# Mutating a nanobody against a bacterial GNAT family N-acetyltransferase

The target is a bacterial GNAT family N-acetyltransferase: HHIIVNEIDEKIISSCVCVIIPNLTRNARSYAFIENVVTHADYRGMGYASECLNFAGEIAKKENCYKMMLLTGSKDESTLNFYKNAGYNCADKTAFIQWIK

The starting nanobody, numbered sequentially rather than by an antibody scheme, is: DVQLVESGGGLVQPGGSLRLSCAASGRTFRSLIMGWFRQAPGKAREFVVAITRSGKTDDAVSLEGRFTISRDNAKNTVYLQINSLRPEDTAVYYCASKLRILGADTRTENYYLYWGQGTLVTVSS

All structures and binding effects described here are computed predictions, not measurements.

The first variant tries L99Y/Y114F, and predicted binding drops relative to the parent, meaning the best design so far. In the parent, CDR3 residue L99 nestles among the target's I4, C52 and F55, while Y114 lies against the target's F55 and E58. Tyrosine may be too bulky for the first site, but the variant has no reliable modelled pose, and the lost hydroxyl at 114 could also matter.

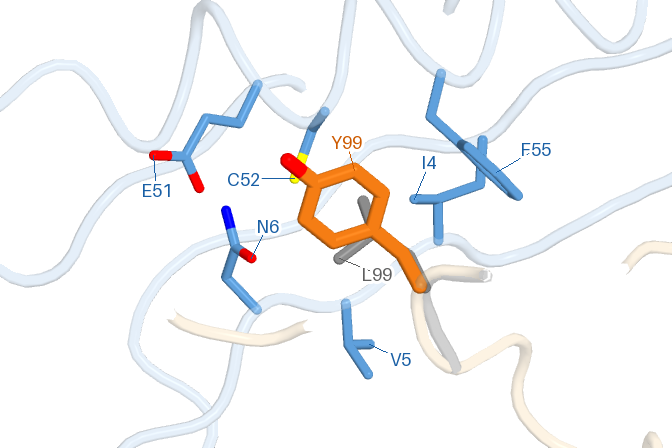
L99Y, with the old side chain in gray, the new one in orange and target residues, including I4, C52 and F55, in blue. Dashes in these pictures mark polar contacts in a single prediction; the description keeps to bonds found in a majority of the models.

Next to the parent, the R30K/S54L variant is predicted to bind worse. R30, in CDR1, hydrogen-bonds to the target's Y48 and the backbone of M46, and S54, in CDR2, to the target's E10. Lysine keeps the charge with less hydrogen-bonding reach, and a leucine side chain cannot hydrogen-bond at all. Without a dependable pose, neither mutation can be singled out.

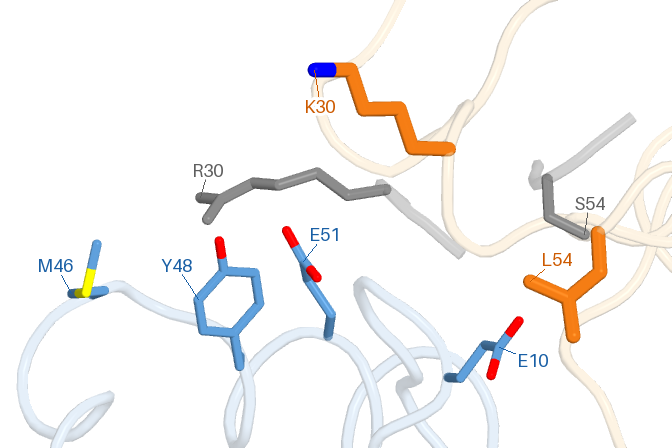
R30K/S54L beside the target's E10, M46, Y48 and E51.

All told, the Y114L variant binds more weakly in the model. Where tyrosine rests on the target's helical F55 and E58, leucine finds no lasting contact. The binder's neighboring L113 also loses the target's I59, and a new backbone hydrogen bond from the binder's N110 to the target's K62 does not compensate. Being hydrophobic seems insufficient here without the ring's reach.

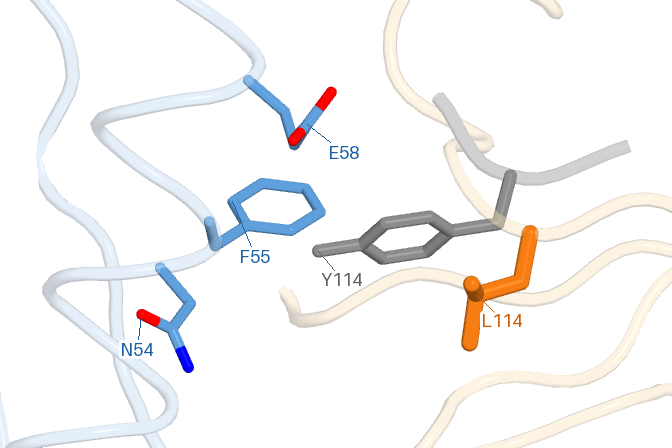
Y114L with the target's N54, F55 and E58.

With L102K/Y114R, predicted binding falls sharply, and no convincing pose emerges. In the parent, L102 pairs backbone to backbone with the target's I3 and covers I3 and V5, both on a strand. Lysine would bring a charge to this greasy surface, while arginine removes the ring beside the target's F55. Both may contribute.

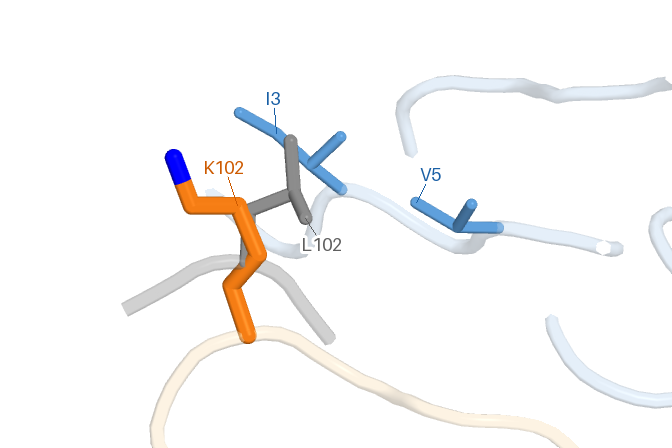
L102K next to the target's I3 and V5.

Compared with the parent, K98N/L99F is expected to bind far worse. Both original side chains lean on the target's F55, and L99 also reaches its I4 and C52. Asparagine lacks lysine's long hydrocarbon stem, and phenylalanine may crowd the space between strand and helix. These are inferences, since the variant cannot be placed on the target with confidence.

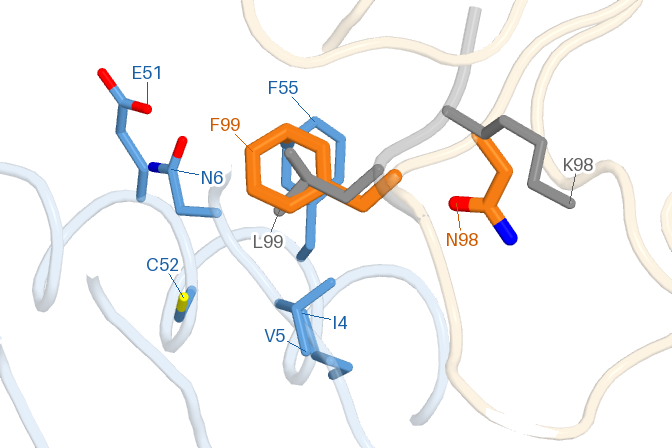
K98N/L99F among target residues including I4, C52 and F55.

On the whole, R100F binds much more weakly in the prediction. Arginine pairs its backbone with the target's V5, lies along V5 and E7, and forms a salt bridge with E7. Phenylalanine could in principle keep the backbone bond, but offers the glutamate no opposite charge. No trustworthy pose results, yet this lone mutation suggests that the arginine side chain itself matters.

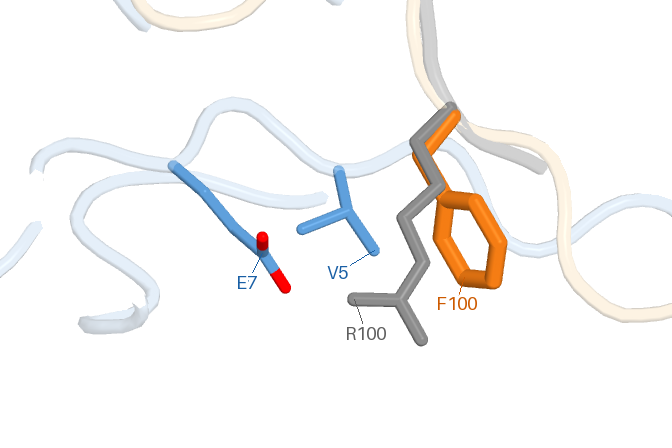
R100F alongside the target's V5 and E7.

With N110W, binding to the target rises, per the model. Asparagine only grazes the target's K62. Tryptophan spreads across H2 on the target's strand and I59, K62 and E63 on its helix, and gains a backbone hydrogen bond to K62. Nearby, the binder's Y111 now hydrogen-bonds to H2, and its I101 shifts from H2 to the target's I3 and I4. The broad ring probably buries surface that asparagine leaves open. This variant becomes the parent.

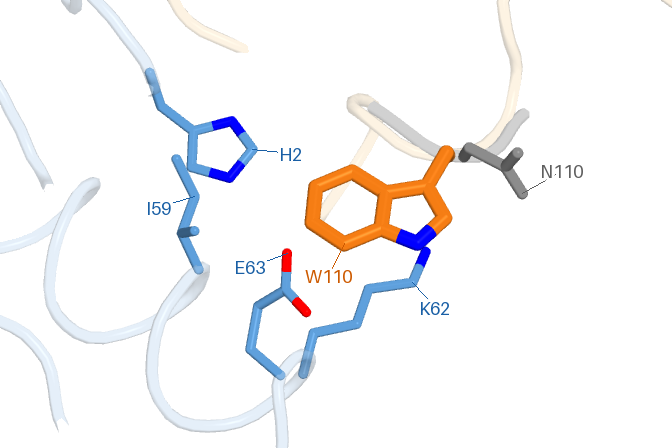
N110W with the target's H2, I59, K62 and E63.

Next to the new parent, L99I is predicted to bind about equally well. Isoleucine keeps the target's I4 and F55 and trades C52 for E51, while the binder's L102 slips off the target's V5. The site apparently accepts a differently branched aliphatic side chain of the same size. The parent keeps leucine.

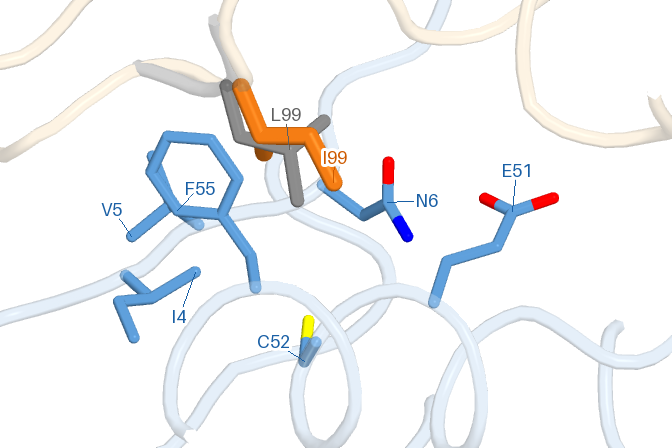
L99I amid target residues including I4, E51, C52 and F55.

All told, S31K/W110M has far weaker computed binding and no settled pose. In the parent, the small S31 hydrogen-bonds to the target's N6, in a spot where lysine may not fit. Methionine is hydrophobic but lacks the flat face that W110 lays across the target's H2, I59, K62 and E63. Either mutation could be responsible.

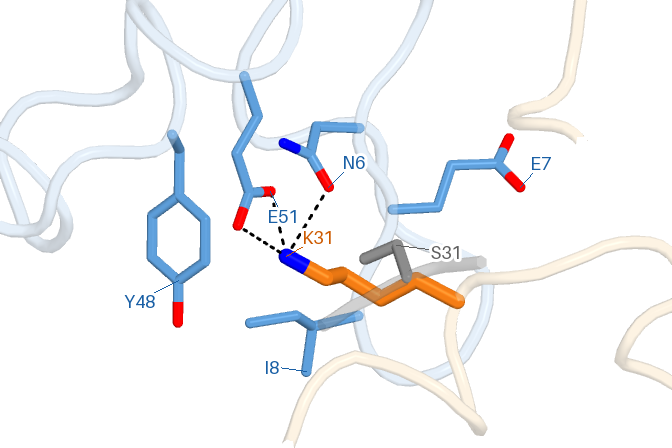
S31K near the target's N6, E7, I8, Y48 and E51.

With S54G, predicted binding holds steady. In the current parent, this serine only brushes the target's loop residue E10, and glycine makes no consistent contact. Removing the side chain seems to cost little because it contributes little. The mutation is not carried forward.

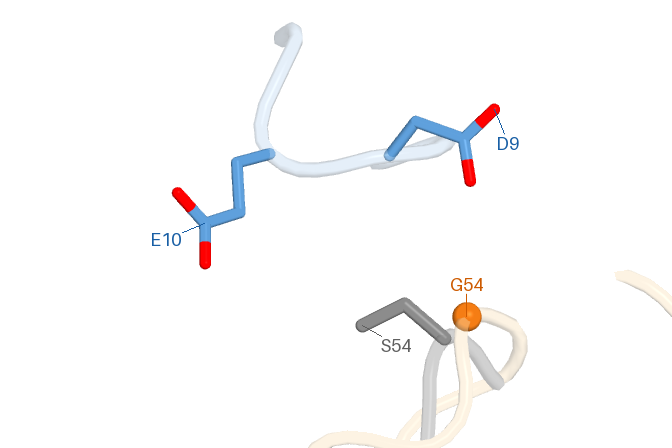
S54G beside the target's D9 and E10.

Set against the parent, R27T/S54H binds about as well in the model. R27 touches and hydrogen-bonds to the target's N54, whereas threonine just skims the target's E51. Histidine at binder position 54 stays as loosely associated with the target's E10 as serine does. Both positions look peripheral, and the parent is unchanged.

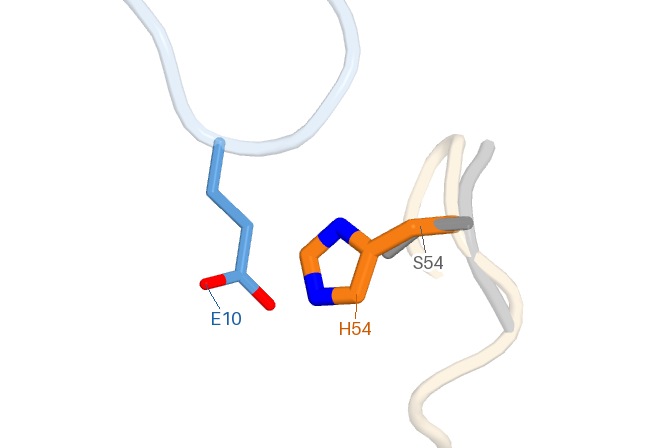
S54H and the target's E10.

Taken together, F29K/R30Q is predicted to bind more strongly. In this parent, F29 has no stable contact, while R30 hydrogen-bonds to the target's M46 backbone, leans on Y48 and forms a salt bridge with E51. In the variant, Q30 lets go and K29 takes over the patch, bonding to the M46 backbone and lying along G47, Y48 and E51. The backbone of K29 and the binder's T28 also hydrogen-bond to E51.

Lysine's flexible stem and polar tip plausibly suit this junction of loop and helix, although neither mutation is tested alone. Both are carried forward in the new parent.

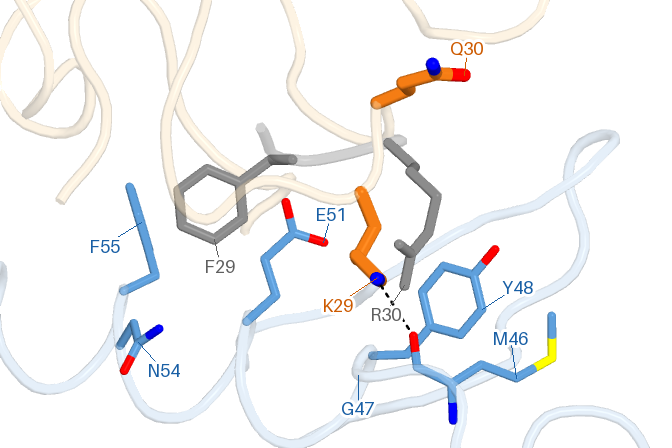
F29K/R30Q with target residues including M46, G47, Y48 and E51.

With R27S/K98L, modelled binding drops steeply. The local contacts hardly explain it: position 27 remains marginal, and leucine meets the target's F55 just as lysine does. Despite some new contacts elsewhere, the binder's K29 loses the target's Y48 and its hydrogen bonds to M46 and E51. The pair may therefore act indirectly, by displacing CDR1.

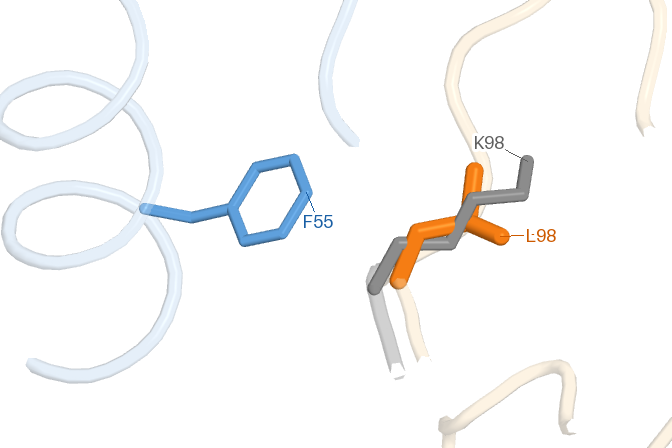
K98L against the target's F55.

Next to the parent, R100H/L113A is predicted to bind far worse, and its placement is uncertain. Histidine is shorter than arginine and mostly neutral, so it is unlikely to preserve the salt bridge with the target's E7. Alanine removes most of a side chain that spans the target's F55, E58, I59 and K62. The result agrees with R100F, though the loss here may be shared.

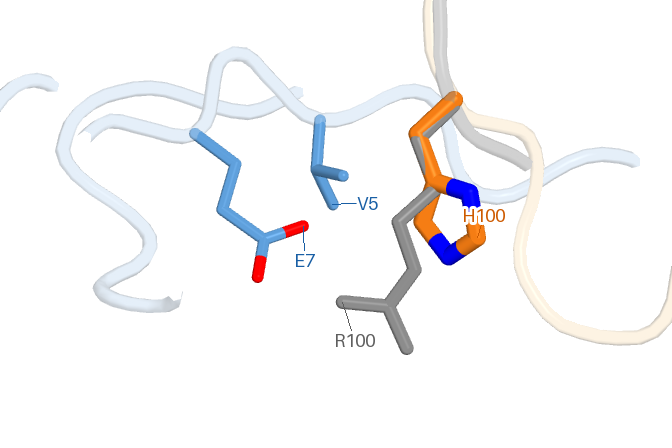
R100H beside the target's V5 and E7.

Overall, Y114R binds more weakly in the prediction. Arginine might seem a natural partner for the target's E58, but it scarcely engages it and gives up tyrosine's contact with F55. The binder's T28, K29 and S31 also lose their hydrogen bonds to the target's E51. Together with Y114L, this suggests that the tyrosine ring helps seat the nanobody along the helix.

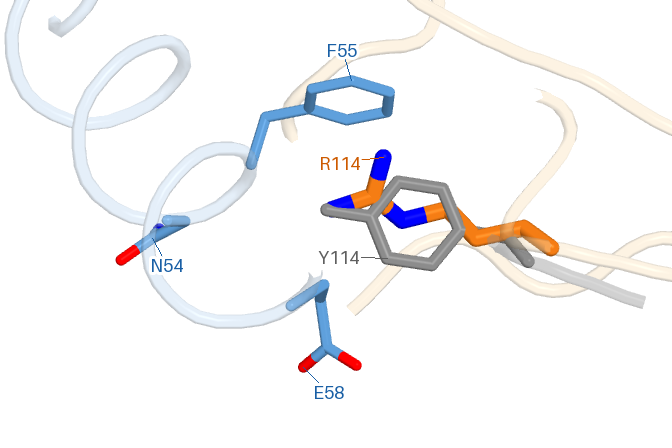
Y114R near the target's N54, F55 and E58.

With L99A/I101T, computed binding falls a long way. L99 contacts the target's I4, E51, C52 and F55, of which alanine keeps only F55. Threonine at 101 holds on to the target's I3 and I4 but loses F55, as does the binder's K98. Shrinking both side chains probably hollows out the hydrophobic center of the interface.

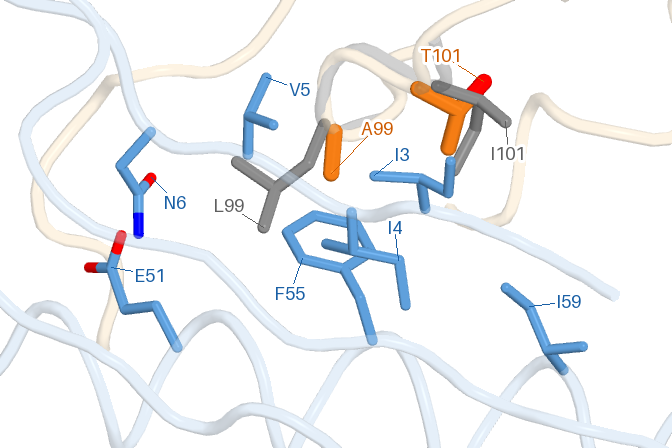
L99A/I101T among target residues including I3, I4, E51 and F55.

Relative to the parent, S31T/L113F is expected to bind far worse. Threonine keeps serine's hydrogen bonds to the target's N6 and E51 and adds contact with N6, E7, I8 and Y48. Phenylalanine stays on the target's F55, E58 and I59 but misses K62. Elsewhere, the binder's K29, R53 and L99 lose their links to the target's M46, I8 and C52, respectively. The added bulk may nudge other residues out of place.

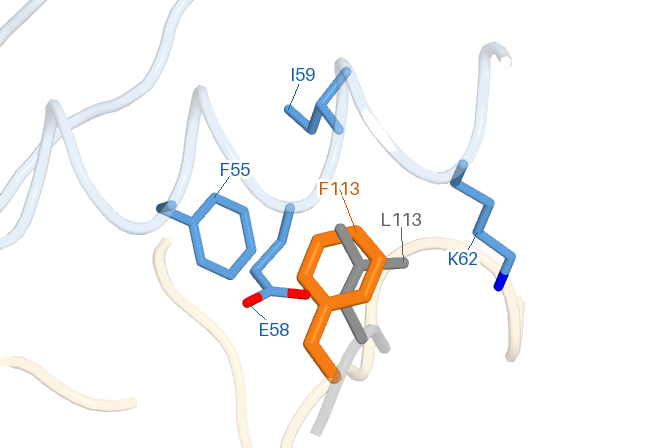
L113F with the target's F55, E58, I59 and K62.

All told, R27T alone binds much like the parent in the model. A glancing contact with the target's N54 gives way to an equally faint one with E51. The binder's K29 loses its backbone hydrogen bond to E51, apparently at little cost. Position 27 again tolerates threonine, but the parent retains arginine.

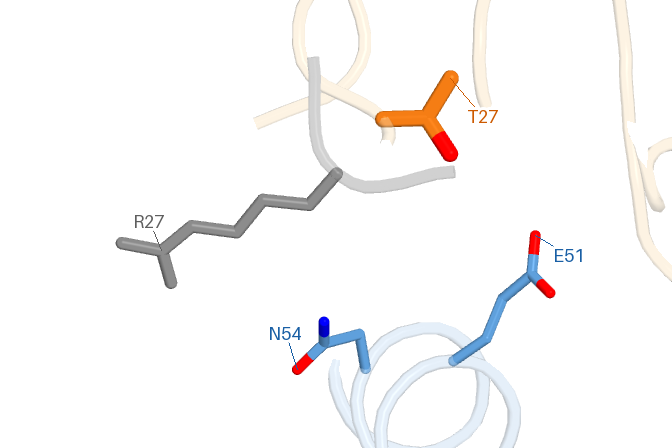
R27T beside the target's E51 and N54.

With L102M/L113M, predicted binding stays about level. M102 preserves the backbone pairing with the target's I3 and still covers I3 and V5, while M113 meets the same helix residues as leucine. The binder's R100 and I101 lose some packing against the target's E7 and I3, respectively. Flexible, hydrophobic methionine appears to be a fair substitute at both sites, but the parent stands.

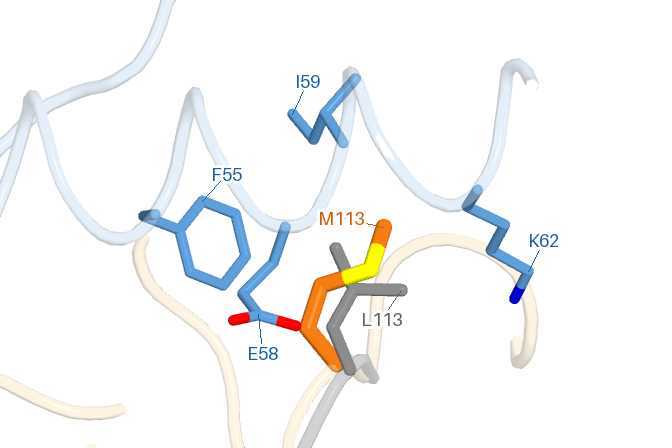
L113M alongside the target's F55, E58, I59 and K62.

The best design overall carries F29K/R30Q/N110W and is predicted to bind far better than the starting nanobody, with moderate confidence in its modelled interface. Its sequence is: DVQLVESGGGLVQPGGSLRLSCAASGRTKQSLIMGWFRQAPGKAREFVVAITRSGKTDDAVSLEGRFTISRDNAKNTVYLQINSLRPEDTAVYYCASKLRILGADTRTEWYYLYWGQGTLVTVSS

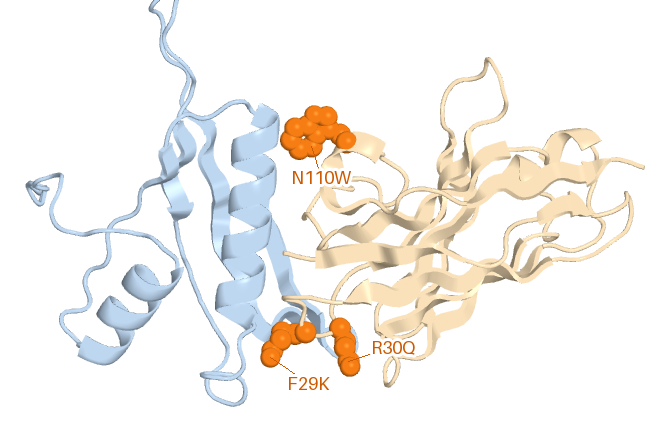
The final complex, with the target in pale blue, the binder in pale orange and the side chains changed by F29K/R30Q/N110W as orange spheres.

The predictions favor a binder whose CDR3 pairs with the target's strand at I3 and V5 and fills the hydrophobic surface between that strand and the helix around F55. That calls for medium-sized aliphatic side chains: leucine or isoleucine at binder position 99, isoleucine at 101, and leucine or methionine at 102 and 113. Around them, the models prefer arginine at 100 for the target's E7, tyrosine at 114 for its F55 and E58, and tryptophan at 110 to bridge its H2 and the helix. In CDR1, they favor K29 together with Q30, with T28, K29 and a small S31 hydrogen-bonding to the target's E51. Binder positions 27 and 54 appear to contribute little.

The clearest things to avoid are giving up the charge at 100 or the ring at 114. With less certainty, because the mutations come in pairs, the predictions also argue against aromatic or tiny side chains at 99 and 113, polar ones at 101 and 102, larger ones at 31, and replacing K98 or W110.